Mutating a minibinder against a DNA repair methyltransferase

The target was a methylated-DNA--[protein]-cysteine S-methyltransferase from Planctomycetota, possibly a single domain of the protein.

Target sequence: MAKSSDSPLFFAVFTTAWGPMGAVGGEQGLRRIVLPHYQTGDLVDLLQWDSPSAVRDDERFEVLRSLSRDYFNGRAVDFSDIACELPSEKTFAGKVLQACRDIPYGRTRGYRELAMSLNRPDAARAVAASLGKNPLPLVVPCHRVIYADGRPGGFSAAGGAELKIRMLALEKKQPG

Starting 68-residue minibinder: VPDEDLTPEERARRRRNRRRRREYGARMPDVLRRPRERHGDSPEAARIMLDLRMGMIAYVEYLDDADQ

Modelled complex:
């Protein structure tokens, strides 16, 4: 009964040039993004199964929807103003995700380079682990973190490394 | 970080995250059955079930990291 005062949660599904995309969020900001990979029916089911208390409202997240459409049409966009439910920057995971969020469109950082920027030069594997659990791909641009030799590494989003490679190629054609 | 060294907002976040972890764990068996209910015994259903399992595990681990 006391839990009925929890803030409402919504999910939205919207089209992009690469297919349907989804987002979940509420008062605390975005909680989850599902990049284009599933057909709409499966995407809706996945979002409902993941977040059963979320109410579908495809008019939510207008700024995210607009910027995402621009991004997948090959335009440089900046997601930095979108409110996100992220770990506190007092935590290692929070520091990693915020540092990742600062990587501009068309630019990349190495895993070790990111660890060094956090004064943790020995933590590259822990950085990669934190990025691998990122529930907000694109807005927290973990696809922009790669190995120093240029190999892409893994990707937490559905679609995996292939989607990451496509996103990097997209950004290379239209450097911001 | 010990609980007594946290701000009220940090304690509230940890309580929320513990609740979310419990809710995910409690409903995971039911949620994993749903792709078969929708798609039958198909390669598509199997792929979605794997994606859901891996995604839910990753999110539980993400919540654990958030409480460090």
């Amino acid at each position: 009964m006391a839990k009925s005062s929890d803030s409402p949660l919504f999910f939205a599904v919207f089209t992009t040039a690469w297919g349907p995309m989804g987002a979940v969020g509420g008062e605390q900001g975005l909680r989850r993004i599902v990049l284009p990979h599933y057909q709409t029916g499966d995407l809706v089911d996945l979002l409902q199964w993941d977040s059963p208390s979320a109410v579908r409202d495809d008019e939510r997240f207008e700024v995210l929807r607009s910027l995402s459409r621009d991004y997948f049409n090959g335009r440089a966009v900046d997601f930095s103003d979108i409110a996100c439910e992220l770990p506190s920057e007092k935590t290692f995971a929070g520091k990693v995700l915020q540092a990742c969020r600062d990587i501009p469109y068309g630019r990349t950082r190495g895993y070790r380079e990111l660890a060094m920027s956090l004064n943790r030069p020995d933590a590259a594997r822990a950085v990669a682990a934190s990025l691998g659990k990122n529930p907000l791909p694109l807005v927290v641009p973990c696809h922009r973190v790669i190995y120093a030799d240029g190999r892409p590494g893994g990707f937490s989003a559905a679609g995996g490394a292939e989607l990451k490679i496509r996103m990097l190629a997209l950004e290379k054609k239209q450097p911001g | 970080v010990p609980d007594e060294d946290l701000t009220p907002e940090e304690r509230a976040r940890r309580r929320r995250n513990r609740r979310r972890r419990r809710e995910y764990g409690a409903r995971m068996p039911d949620v994993l059955r749903r792709p078969r209910e929708r798609h039958g015994d198909s390669p598509e259903a199997a792929r979605i079930m794997l994606d859901l399992r891996m995604g839910m595990i990753a999110y539980v681990e993400y919540l654990d990291d958030a409480d460090q």

The site centred on a target helix carrying Asp42, Asp45, Leu46, Trp49 and Asp50, bordered by Arg32, Tyr38, Lys133 and the Ser156–Ala158 loop. Nothing was assayed: all structures and effects on binding were model predictions. Each round mutated the best binder so far, called the reference.

1. Tyrosine 24, in the binder's first helix, was mutated to histidine. It had packed against target Asp50 and hydrogen-bonded to it, backbone included. The variant scored below the reference. It could not be placed reliably, suggesting that histidine alone did not replace those interactions.

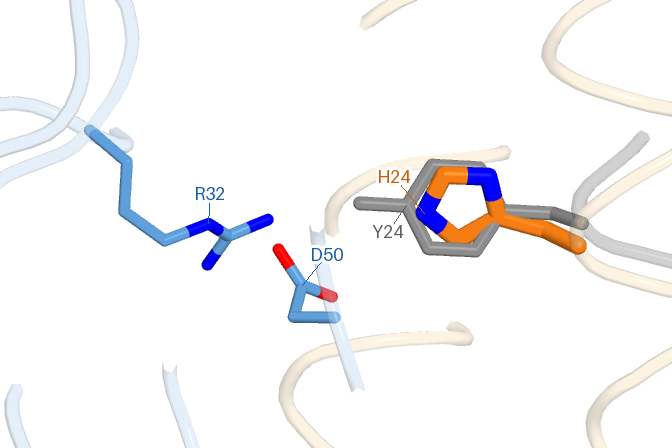
Tyrosine 24 to histidine near Arg32 and Asp50, with the old side chain gray, the new one orange and target residues blue. Here and below, any dashes link polar atoms that lie close in one sampled model; the text follows the consensus of the predictions, so the two can differ.

2. Tyrosine 24 to serine was paired with valine 31 to leucine, altering first-helix contacts with target Asp50 and Trp49, respectively. A large predicted loss followed, with no dependable pose. Serine may have been too short, although leucine could also have contributed.

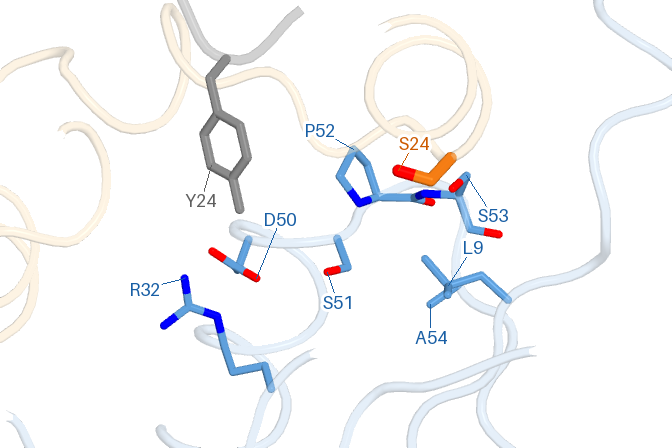
Tyrosine 24 to serine, overlaid on the reference pose near target Arg32, Asp50 and Pro52.

3. Threonine 7, a loop residue that grazed target Lys90, became proline. The design was inferior by the score. Its placement was uncertain, which so marginal a contact did not explain.

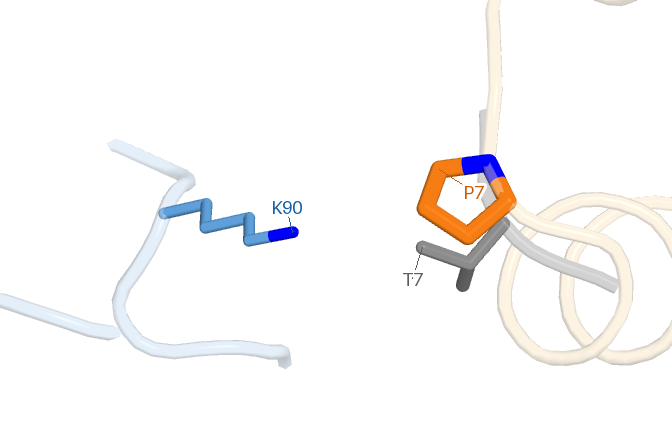
Threonine 7 to proline, overlaid on the reference pose beside target Lys90.

4. Proline 35, resting on target Trp49 from the first helix, was mutated to histidine. This scored far below the reference. No credible pose emerged, perhaps because the bulkier ring crowded the target helix.

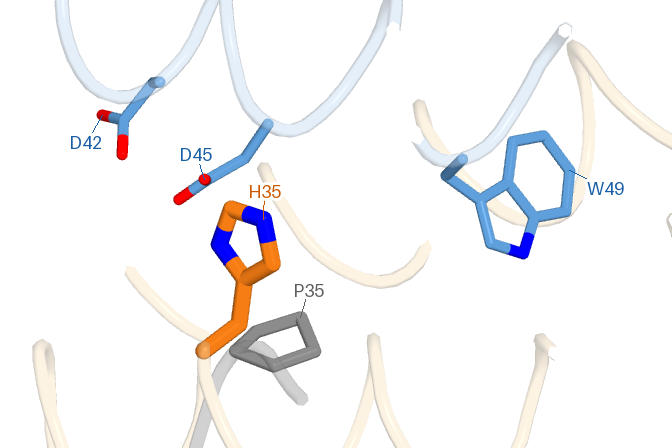
Proline 35 to histidine, with target Asp42, Asp45 and Trp49.

5. Tyrosine 24 to isoleucine accompanied glutamate 61 to asparagine. The tyrosine had bonded to target Asp50, while the second-helix glutamate lay against target Lys133. The pair was far inferior by the score and lacked a trustworthy pose. Isoleucine's side chain cannot hydrogen-bond and asparagine lacks a charge to attract lysine, so either might have been responsible.

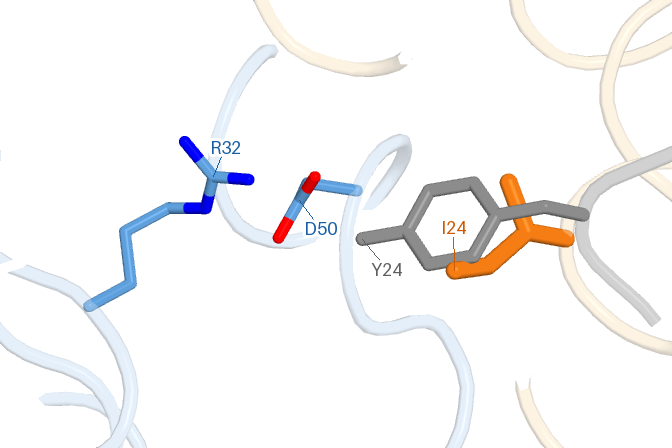
Tyrosine 24 to isoleucine, overlaid on the reference pose near target Arg32 and Asp50.

6. Glutamate 10 to arginine and arginine 19 to glutamate reversed first-helix charges that had formed salt bridges with target Lys90 and Asp6, respectively. The predicted loss was large, and the binding mode unresolved. Both mutations plausibly turned attraction into repulsion, though their effects were not separated.

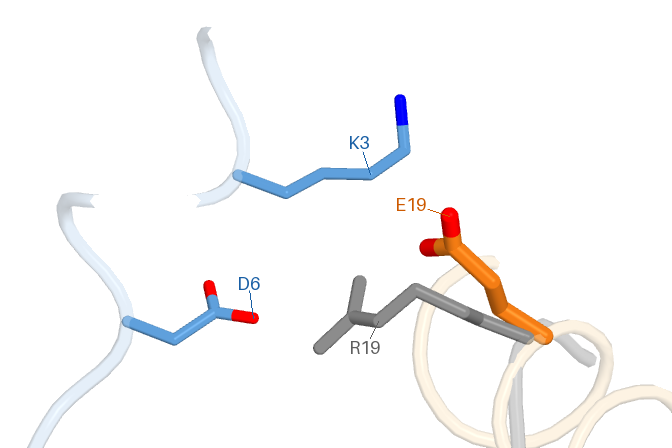
Arginine 19 to glutamate, overlaid on the reference pose near target Lys3 and Asp6.

7. Aspartate 65, the second-helix salt-bridge partner of target Lys133, became lysine. The variant scored far below the reference and could not be positioned with confidence. Setting one positive charge against another was the likely cause.

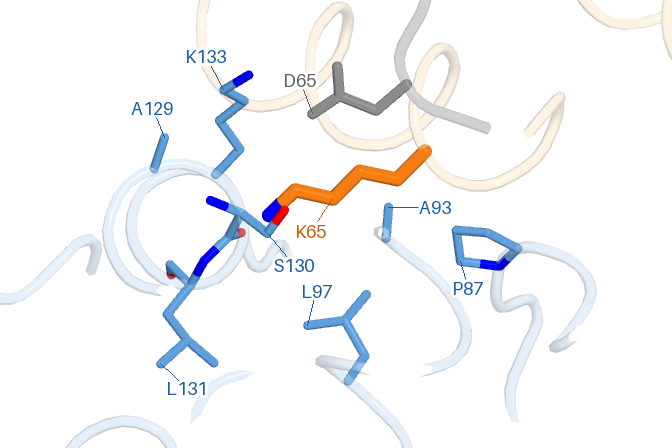
Aspartate 65 to lysine, overlaid on the reference pose near target Pro87 and Lys133.

8. Aspartate 51 to arginine was combined with leucine 52 to valine in the second helix. The aspartate had hydrogen-bonded to target Tyr38, and the leucine had packed on target Leu46 and Trp49. The outcome was a large predicted loss, without a reliable pose. Losing a hydrogen-bond acceptor, shortening a hydrophobic side chain, or both could have accounted for it.

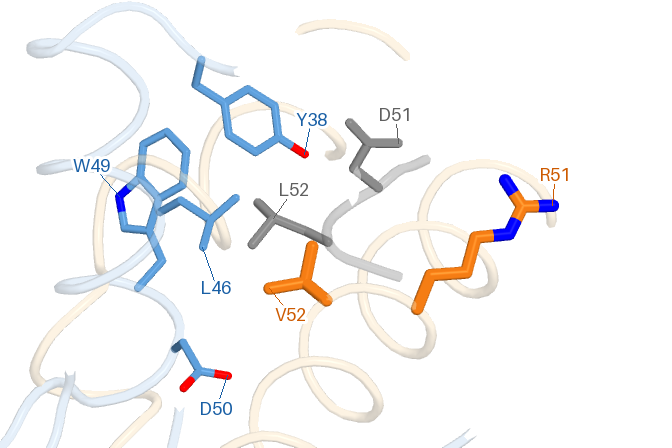
Aspartate 51 to arginine and leucine 52 to valine, overlaid on the reference pose near target Tyr38, Leu46 and Trp49.

9. Tyrosine 24 to histidine, at the contact with target Asp50, was joined by glycine 55 to glutamine, where the second helix only brushed target Arg32. The design scored above the reference and replaced it. His24 packed on target Trp49 and Asp50, with backbone-mediated hydrogen bonds to both. Gln55 packed on target Leu46 and Ala158 and bonded to the Ser156 backbone. Since histidine alone had scored lower, glutamine evidently made the difference, probably by spanning a gap that glycine left open.

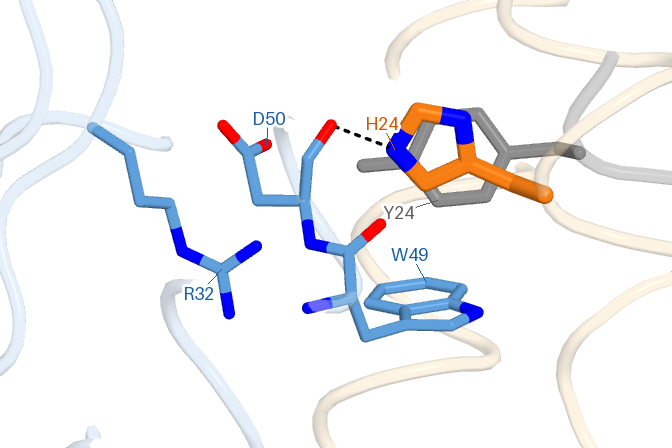
Tyrosine 24 to histidine, with target Arg32, Trp49 and Asp50.

10. Methionine 28 to phenylalanine came with leucine 52 to valine. The first-helix methionine had skimmed target Trp49, while the leucine now lay on target Tyr38 and Asp42. This was inferior by the score. Phe28 found no stable partner and Val52 scarcely reached target Tyr38 and Leu46, suggesting thinner packing, although neither mutation was tested alone.

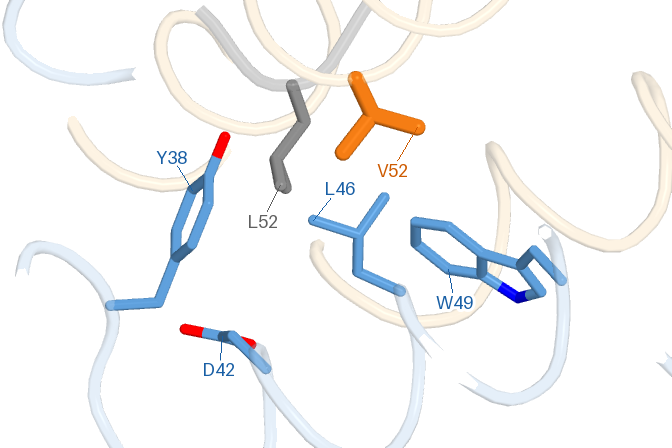
Leucine 52 to valine, with target Tyr38, Asp42, Leu46 and Trp49.

11. Histidine 24, which engaged target Trp49 and Asp50, was mutated to aspartate. A predicted loss resulted. Asp24 still touched Trp49 but gave up the hydrogen bonds, and its negative charge probably sat poorly near Asp50.

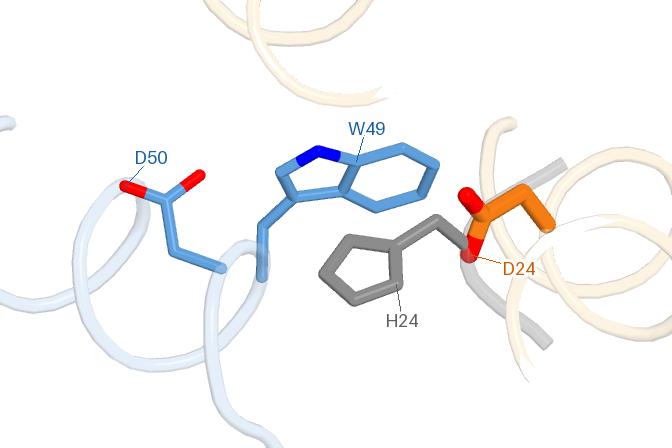
Histidine 24 to aspartate, with target Trp49 and Asp50.

12. Proline 35, by now packed against target Asp45, became alanine. The variant was superior by the score and became the reference. Ala35 only grazed target Asp42, while binder Gln55 gained a hydrogen bond to target Tyr38 and the binder's N-terminus lost contact with Lys90 and Thr91. Alanine may have suited the helix better than proline while avoiding the bulk of histidine.

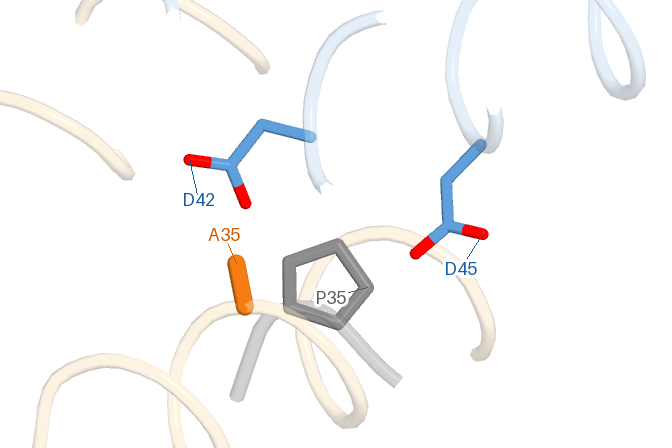
Proline 35 to alanine, with target Asp42 and Asp45.

13. Valine 31 to tyrosine was paired with tyrosine 59 to asparagine. The valine had touched target Trp49, and the second-helix tyrosine had covered target Arg32, Trp49, Asp50 and Pro135. The design scored far below the reference. Tyr31 reached Asp45, Gln48 and Trp49, but Asn59 retained only Arg32, the pose shifted, and binder His24 lost its hydrogen bonds. Added bulk at 31, lost aromatic packing at 59, or both may have displaced the binder.

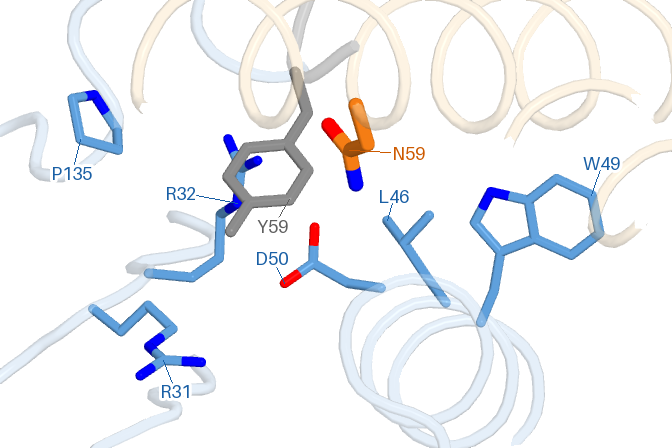
Tyrosine 59 to asparagine, with target Arg32, Leu46, Trp49, Asp50 and Pro135.

14. Alanine 12 to glutamate accompanied tyrosine 62 to alanine. The first-helix alanine had no persistent target contact, whereas the second-helix tyrosine packed on target Pro87, Lys133 and Pro135. The pair gave a predicted gain and was carried forward. Glu12 stayed clear of the target and Ala62 kept only Lys133. The pose shifted, bringing binder Met28 onto Trp49, while Asp51 bonded to Tyr38 and Gln55 exchanged Tyr38 and Leu46 for a bond to the Ala158 backbone. Removing the ring may have allowed this reseating, but Glu12 could also have helped.

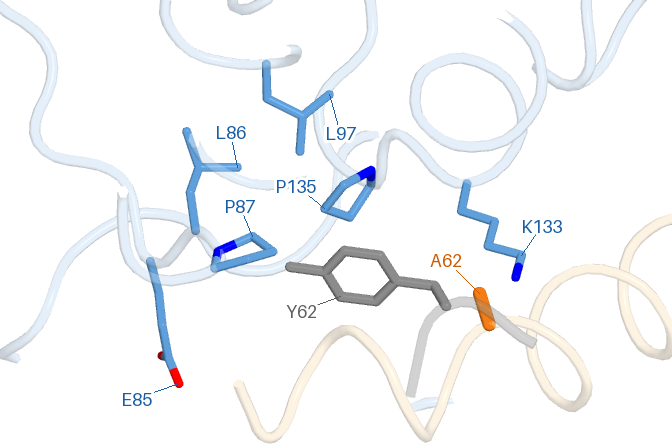
Tyrosine 62 to alanine, with target Pro87, Lys133 and Pro135.

15. Arginine 34 to tyrosine and arginine 38 to asparagine altered the end of the first helix. Both arginines had formed salt bridges with target Asp45, and Arg38 also with Asp42. A large predicted loss ensued, with no convincing pose. Neutral side chains presumably could not complement this acidic patch, though their separate effects remained unknown.

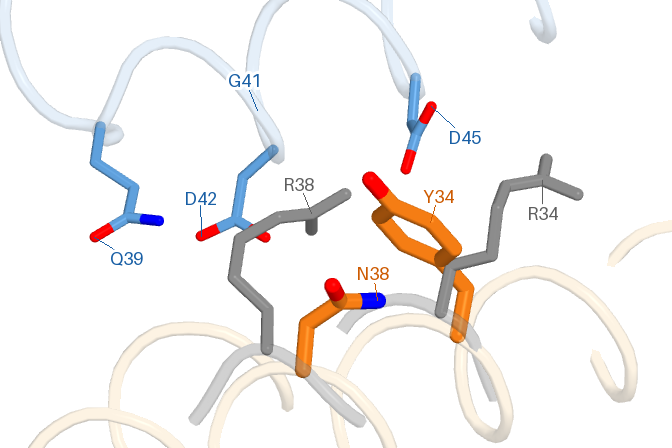
Arginine 34 to tyrosine and arginine 38 to asparagine, overlaid on the reference pose near target Asp42 and Asp45.

The best design came from round 14. It carried Glu12, His24, Ala35, Gln55 and Ala62, scored far above the start and had a confidently predicted interface.

Final sequence: VPDEDLTPEERERRRRNRRRRREHGARMPDVLRRARERHGDSPEAARIMLDLRMQMIAYVEALDDADQ

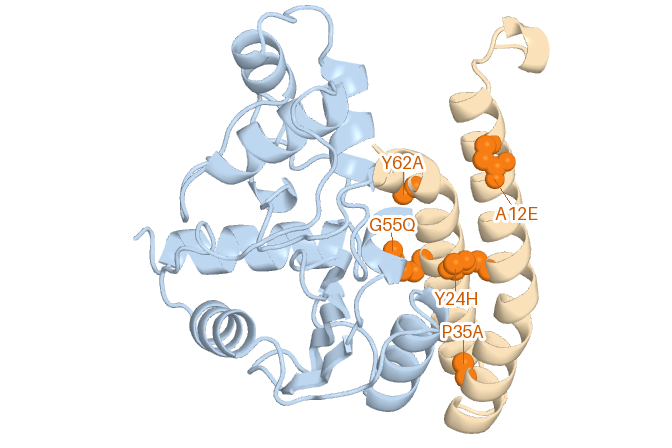
The final complex, with the target pale blue, the binder pale orange and side chains differing from the start as orange spheres.

The predictions favored a binder that surrounded target Trp49 and Leu46 with nonpolar surface, supplied by Met28, Val31, Leu52, Met56, Tyr59 and Val60. Around this core they favored complementary charges: binder Arg34 and Arg38 against target Asp42 and Asp45, and binder Asp65 against target Lys133. Hydrogen bonds completed the interface, from binder Asp51 to target His37 and Tyr38, Gln55 to the Ala158 loop, and His24, in combination with Gln55, to Trp49 and Asp50. Small side chains suited position 35 and, less certainly, 62.

The clearest things to avoid were aspartate at 24, histidine at 35, lysine at 65 and proline at 7. Paired mutations also argued, more tentatively, against shortening Leu52 or Tyr59, enlarging Val31, reversing the charges at 10, 19 or 51, and neutralizing the arginines that faced the target's acidic helix.